# Antibody recognition of a Halobellus DUF7344 protein

The starting design is an antibody Fv directed at a DUF7344 domain-containing protein from Halobellus, possibly a single domain of that protein. All structures and binding effects described here are computed predictions, not measurements.

Target: MVYSRNGADSSAERREDSEQLADDQLYQALASRTRRRLLFFLLDEKESTVETVATVLAGWNADETGSMSTAADRDKILLELSHNHLPRLEEAGLLSYDRQGGDLRIERLDPLLAALVSKSVDSERMPES

Starting design: VH: EVQLQQSGAELVRPGALVKLSCKASGFYFSISRIHWVKQRPEQGLELIGWIKFLDGQTIYDPKFQDKASITADTSSNTAYLQLSSLTSEDTAVYYCARSPAGFLDYWGQGTTLTVSS VL: DIKMTQSPSSMSASLGESVTITCKASRDVYGWLSWYQQKPWKSPKTLIYYGSNLADGVPSRFSGSGSGQDYSLTISSLESDDTATYYCLQSYGDPFTFGSGTKLELK

Numbering is sequential along each chain. Binder residues carry the label VH or VL; all others belong to the target.

The Fv sits on a largely helical surface. VH Y28 and I31 rest on target W60, while VH P100 and A101 cover target F40. VH R33 pairs with target D44 and E45, and VH K52 also reaches E45. Alongside, VL W32 lies against target L43 and VL Y50 against target A114.

## 1. VH S30E

VH S30, in CDR-H1, has no lasting contact with the target. It would seem that glutamate leaves predicted affinity about where it was. It finds no partner either, which probably explains the indifference, although VH R33 loses its salt bridge to target D44. The starting design remains the running best.

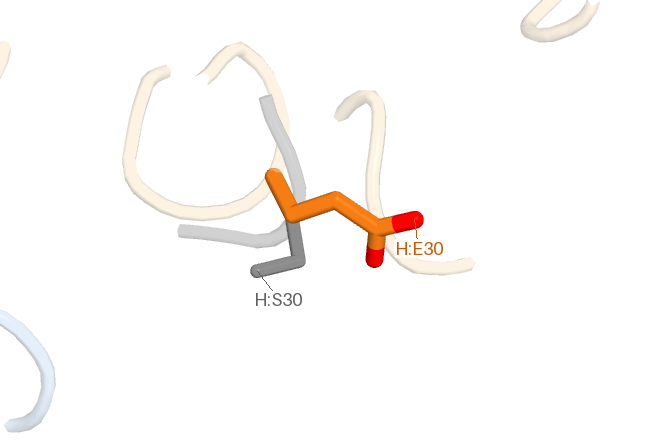
VH S30E, with the old binder laid onto the new pose and the old side chain gray, the new orange; target residues, blue in these views, are too distant to appear. Only one of the repeated predictions is pictured each time, with dashes for its possible hydrogen bonds; some don't hold up in repeat predictions, and the text doesn't count them.

## 2. VH S99T

VH S99, in CDR-H3, only grazes target D44. It seems that threonine here is favorable to predicted binding, and this design becomes the running best. The contact stays marginal, but the pose shifts. The branched side chain may reshape the loop; the local contacts do not explain the gain.

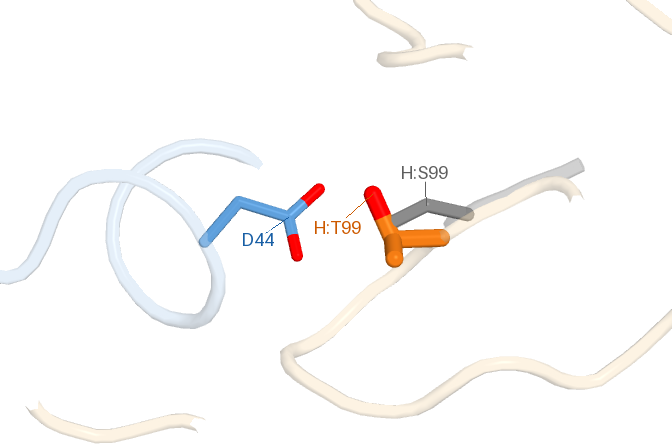
VH S99T beside target D44.

## 3. VH F27Y, VH Y28E and VL D56E

VH F27 lies against target R125. VH Y28 contacts target W60, D63 and R125 and hydrogen-bonds to the backbone of G59 and W60. VL D56 pairs with target K119. Modelling the three mutations suggests much poorer binding, and they are dropped. No reliable pose emerges. Replacing a well-packed ring with a carboxylate near target D63 could be costly, but the mutations cannot be judged separately.

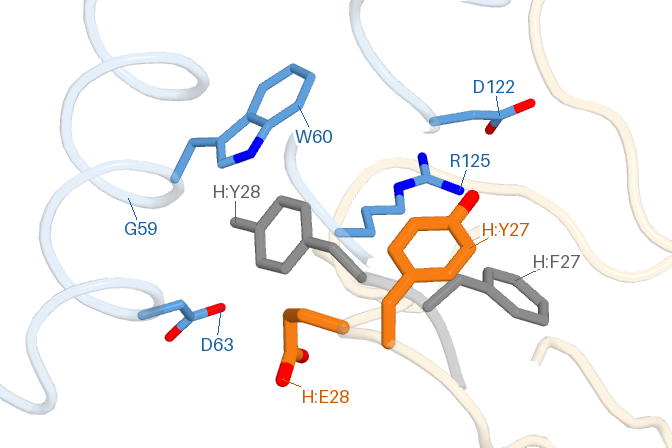
VH Y28E and F27Y, laid onto the earlier pose, near target G59, W60, D63, D122 and R125.

## 4. VL W32E

VL W32, in CDR-L1, rests on target K46 and I106 and hydrogen-bonds to the L43 backbone. Glutamate would seem to leave predicted affinity little changed, so the running best stands. It forms a salt bridge with target K46, and the pose shifts, bringing VH L54 onto target F41 and VL N53 off target P111. The new interactions may simply offset those lost.

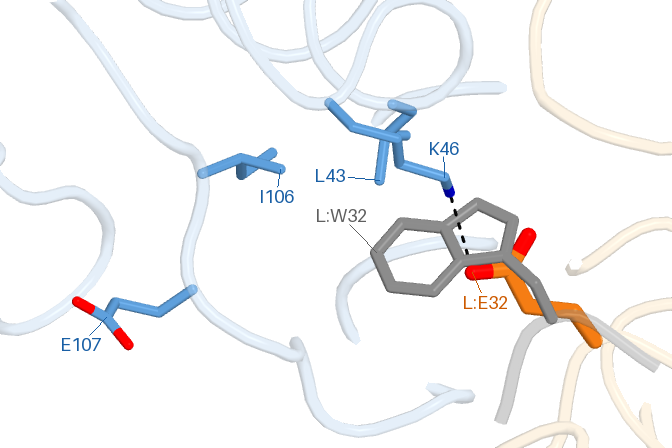
VL W32E among target L43, K46, I106 and E107.

## 5. VH S30H, VH R33Y and VL Y30F

In the running best, VH S30 hydrogen-bonds to target D63, VH R33 engages target E45 and the D44 backbone, and VL Y30 brushes target R108. This combination seems strongly unfavorable to predicted binding and is discarded. The model cannot place the Fv with confidence. Removing a positive charge from an acidic patch is a plausible cause, though untested alone.

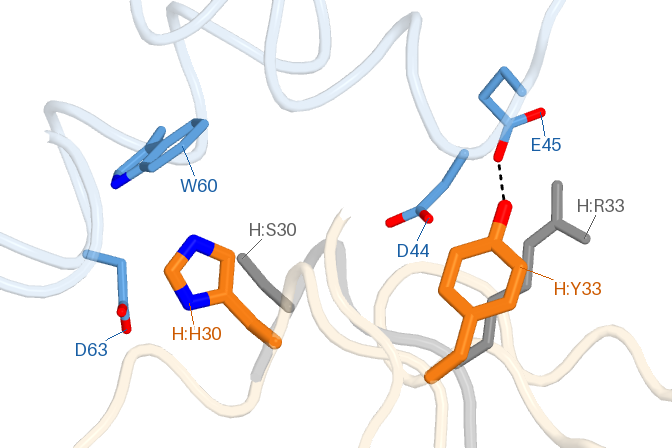
VH R33Y and S30H with target D44, E45, W60 and D63.

## 6. VL G51Y

VL G51, in CDR-L2, makes no stable target contact. Modelling tyrosine here suggests better binding, and the mutation joins the running best. The ring settles on target P111, while VL Y50 gains a hydrogen bond to the target L109 backbone. Aromatic faces pair well with proline rings, so the gain probably comes from covering surface that glycine cannot reach.

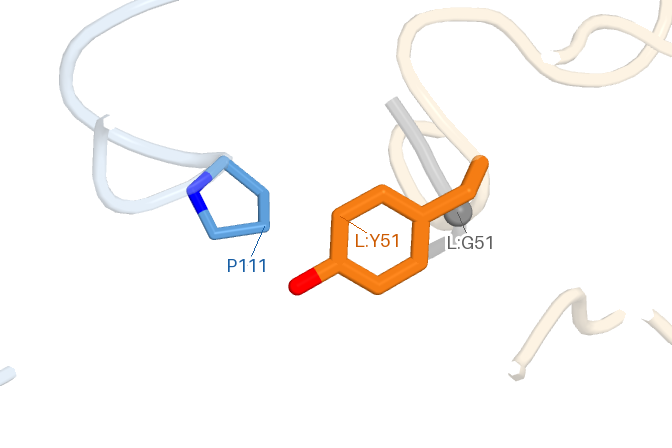
VL G51Y beside target P111.

## 7. VH G26A and VH L54K

VH G26 skims target M126, and VH L54, in CDR-H2, rests on target V56. It would seem that these mutations leave predicted affinity far lower, and neither is kept. Neither new residue holds a contact, and VL W32 loses target L43 and I106, although VH Y106 gains a hydrogen bond to target D122. Lysine is probably a poor partner for valine, but losing glycine's flexibility could also matter.

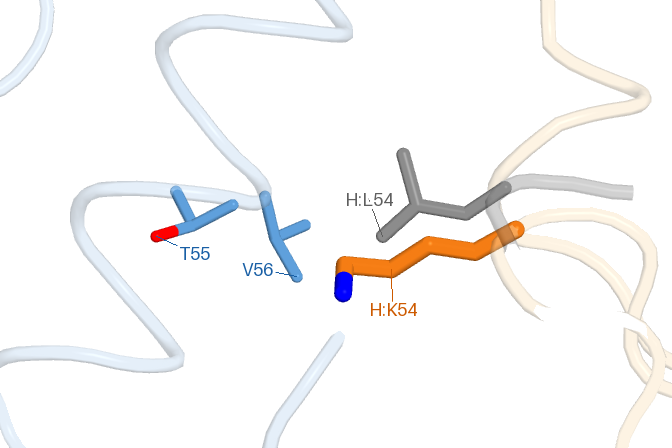
VH L54K near target T55 and V56.

## 8. VH S32R and VL G31I

Neither VH S32 nor VL G31 has a persistent target contact. The pair, placed in the running best, seems favorable to predicted binding and is carried forward. VH R32 lies against target F40 and forms a salt bridge with D122, while VL I31 meets target P111. VL Y50 trades target L109 for A115. Both mutations put unused positions to work with suitable chemistry, so either or both may be responsible.

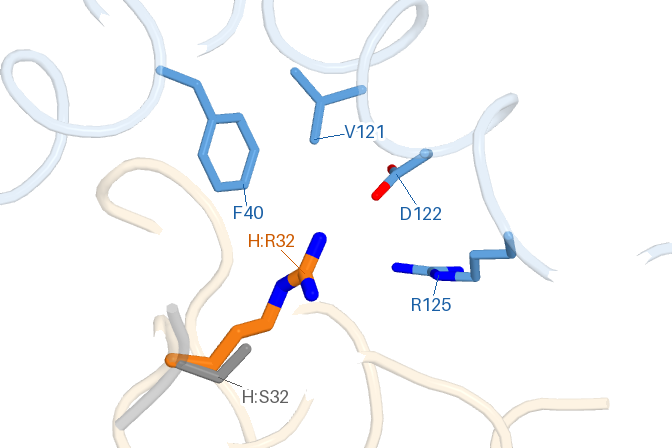
VH S32R among target F40, V121, D122 and R125.

## 9. VH Y28N and VL F96W

VH Y28 now rests on target E64, and VL F96, in CDR-L3, just reaches target K46. Modelling both mutations suggests essentially unchanged binding, and the running best is retained. VH N28 grazes target D63 and VL W96 grazes target D44. The ring at VH 28 appears dispensable at this stage.

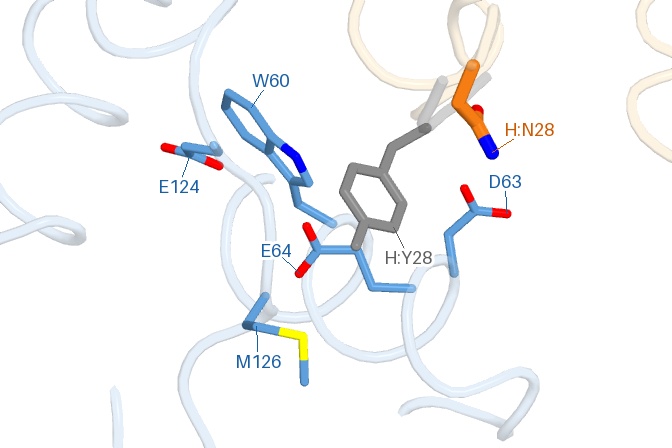
VH Y28N near target W60, D63, E64, E124 and M126.

## 10. VL Y30W

VL Y30 has no consistent contact in the running best. Tryptophan would seem to leave predicted affinity much as it was, and is not adopted. It lies against target R108, and VH I31 picks up target V56. Rings can stack well with arginine, but this loop residue may be too exposed to repay the contact.

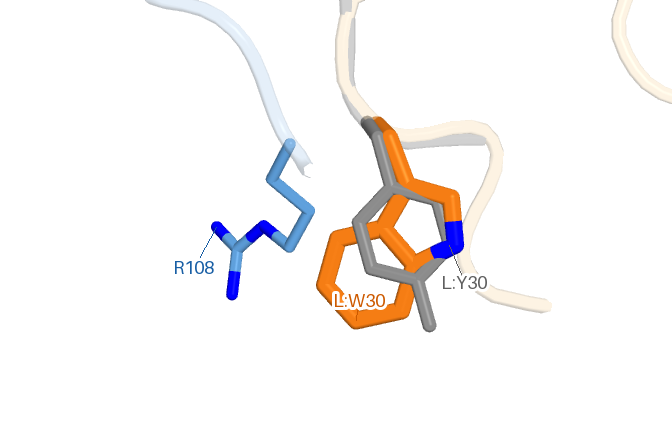
VL Y30W beside target R108.

## 11. VH A101D and VL Y50N

VH A101 nestles against target F40 and L43, while VL Y50 covers target P111, A114 and A115. Together the mutations seem highly unfavorable to predicted binding and are rejected. The pose shifts: VH D101 merely brushes target S118, VL N50 loses its hold, and VL I31, W32 and Y49 shed contacts. Both mutations put polar groups against nonpolar surface, a likely cause that cannot be assigned to just one.

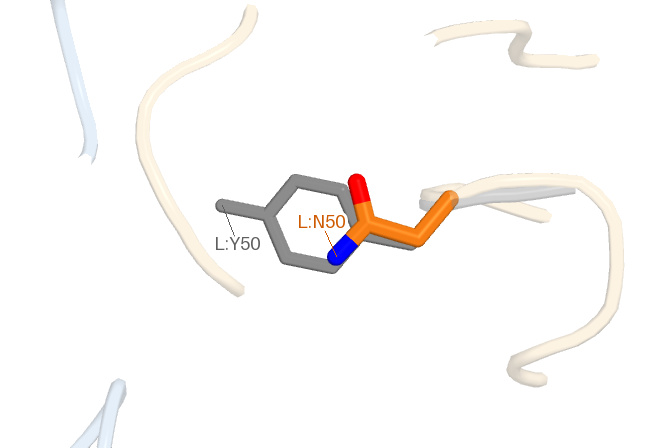
VL Y50N, with the old binder laid onto the new pose and no target residue close enough to draw.

## 12. VH I31F

VH I31 sits against target F40 and W60. Modelling phenylalanine suggests about the same binding, so isoleucine stays. The ring extends the contact to target F41 and V56, but VH R98 loses its salt bridge to target D122. The two effects may cancel.

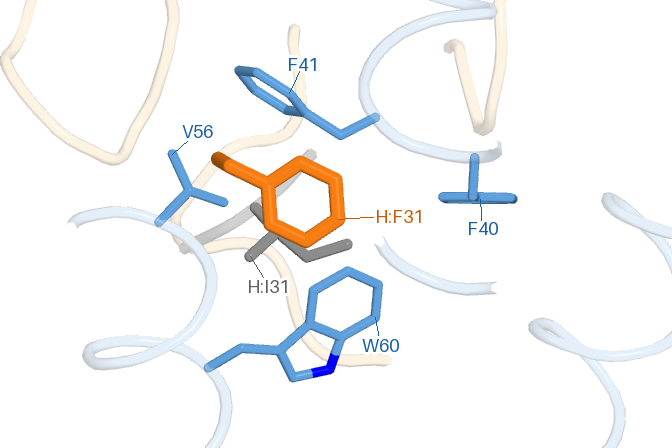
VH I31F among target F40, F41, V56 and W60.

## 13. VH I31V

The same VH I31, touching target F40 and W60, is now shortened. It would seem that valine leaves predicted affinity roughly where it was, and the running best is unchanged. Valine keeps target W60 but gives up F40, and VL N53 leaves target A115. The position apparently accepts hydrophobic side chains of varied size.

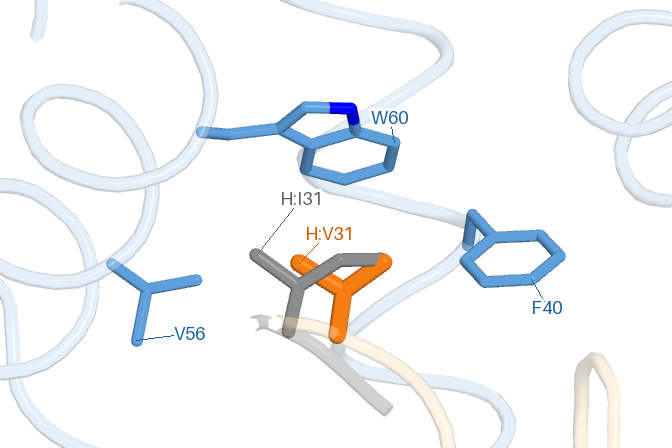
VH I31V with target F40, V56 and W60.

## 14. VH G26S, VL I31A and VL Y51D

VH G26 is not steadily engaged, while VL I31 and Y51 both rest on target P111. The three mutations seem very unfavorable to predicted binding and are set aside. VH S26 and VL D51 hold no contact, and VL A31 only skims target R108. Uncovering the proline is the likely cost, consistent with design 6, though a role for the lost VH glycine cannot be excluded.

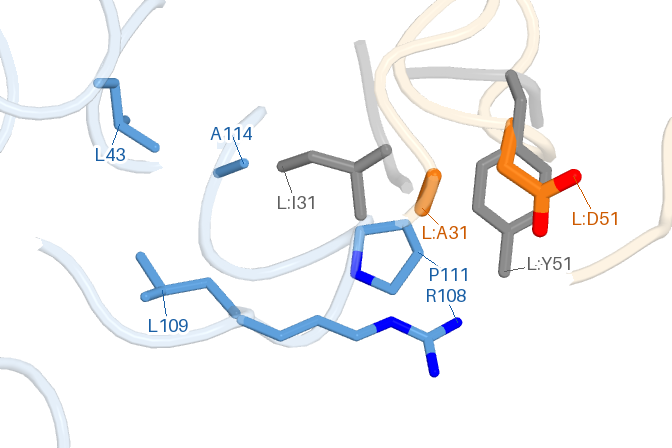
VL I31A and Y51D near target L43, R108, L109, P111 and A114.

## 15. VH Y28N, VH S30F and VL W32Y

VH Y28 rests on target E64, and VH S30 grazes target D63. VL W32 contacts target L43, K46 and I106, with a hydrogen bond to the L43 backbone. Modelling the set suggests better binding, and it becomes the running best. VH N28 hydrogen-bonds to target D63, and VH F30 spreads over target G59, W60 and D63. VL Y32 gives up target I106 but keeps the other interactions. Elsewhere, VL Y50 gains a hydrogen bond to target S118, and VL I31 leaves target P111. The new ring on the helix is an attractive explanation, but no design isolates it.

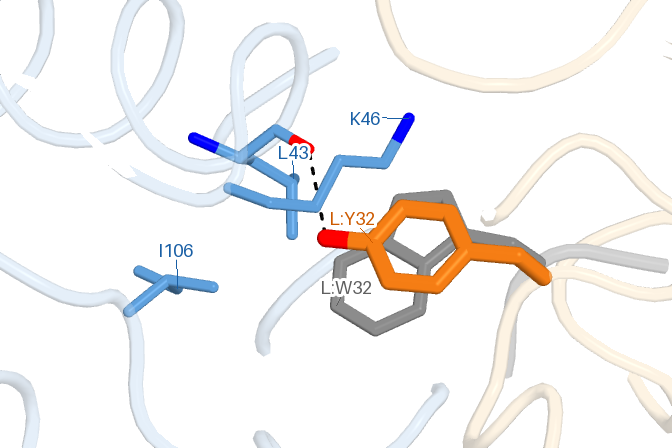
VL W32Y with target L43, K46 and I106.

## 16. VH Q57E, VH A101G and VL Y30E

VH Q57 has no regular partner, VH A101 touches target F40, L43 and D44, and VL Y30 lies on target R108. These mutations would seem to leave predicted affinity about level, and are not retained. VH E57 stays free, VH G101 and G102 make backbone hydrogen bonds to target D44, and VL E30 pairs with target R105 while still touching R108. Those gains may be offset by the lost alanine packing and by VH R33 and VL Y32 losing bonds to target D44 and L43, respectively.

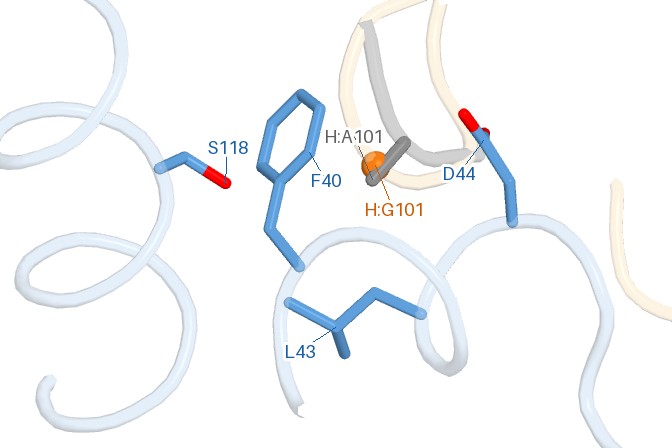
VH A101G among target F40, L43, D44 and S118.

## 17. VL S52N

VL S52 makes only glancing contact with target P111. Asparagine here seems inconsequential for predicted binding, so serine stays. VL N52 and I31 now touch the proline as VL N53 stops packing against it, which suggests that contact is redistributed with little net gain.

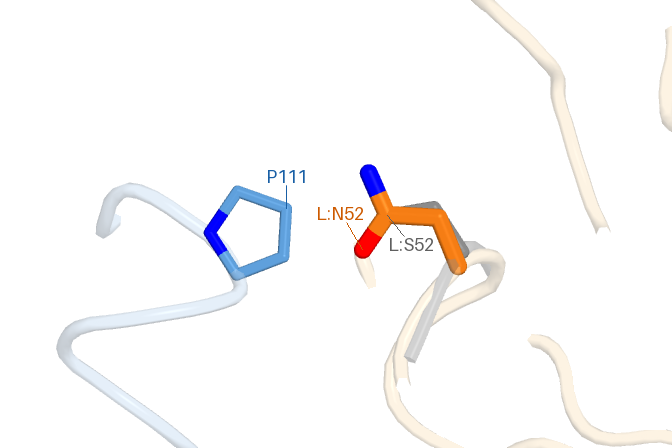
VL S52N beside target P111.

## What the target asks of a binder

Design 15 is the overall best, with a confidently modelled interface and predicted binding far better than at the start. It carries VH Y28N, S30F, S32R and S99T, and VL G31I, W32Y and G51Y.

Final design: VH: EVQLQQSGAELVRPGALVKLSCKASGFNFFIRRIHWVKQRPEQGLELIGWIKFLDGQTIYDPKFQDKASITADTSSNTAYLQLSSLTSEDTAVYYCARTPAGFLDYWGQGTTLTVSS VL: DIKMTQSPSSMSASLGESVTITCKASRDVYIYLSWYQQKPWKSPKTLIYYYSNLADGVPSRFSGSGSGQDYSLTISSLESDDTATYYCLQSYGDPFTFGSGTKLELK

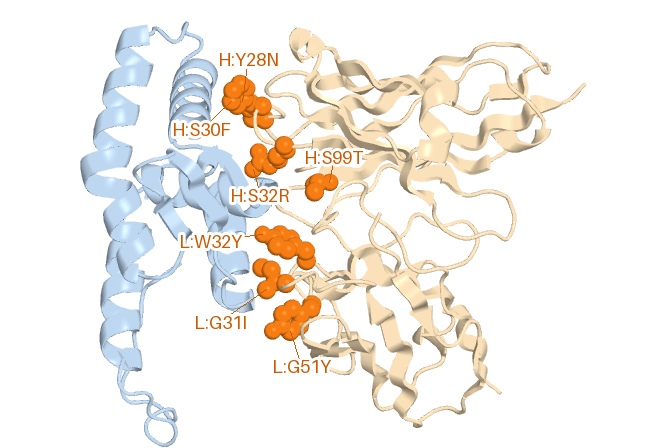
The final complex, with the target pale blue, the binder pale orange and side chains that differ from the start as orange spheres.

The predictions favor nonpolar cover for two target patches. Around F40, V56 and W60, this comes from an aromatic at VH 30, hydrophobic residues at VH 31 and 54, and compact residues at VH 100 and 101. Around P111, A114 and A115, it comes from tyrosines at VL 49, 50 and 51, with VL 51 the clearest individual case. Between the patches, tyrosine or tryptophan at VL 32 can both pack and hydrogen-bond to the target L43 backbone. Threonine is preferred to serine at VH 99, for reasons the contacts leave open.

The favored designs also match the target's charges. VH R33 and K52 face target D44 and E45, VH R32 and R98 face target D122, and VL D28 and D56 meet target R108 and K119. VH N28 offers target D63 a neutral hydrogen-bond partner.

The predictions argue against combinations that put polar or charged groups on the nonpolar patches, remove VH R33, or place an acid at VH 28, though each warning comes from mutations made together. Extra contact alone, as with larger side chains at VH 31, VL 30 or VL 52, brings no clear predicted benefit.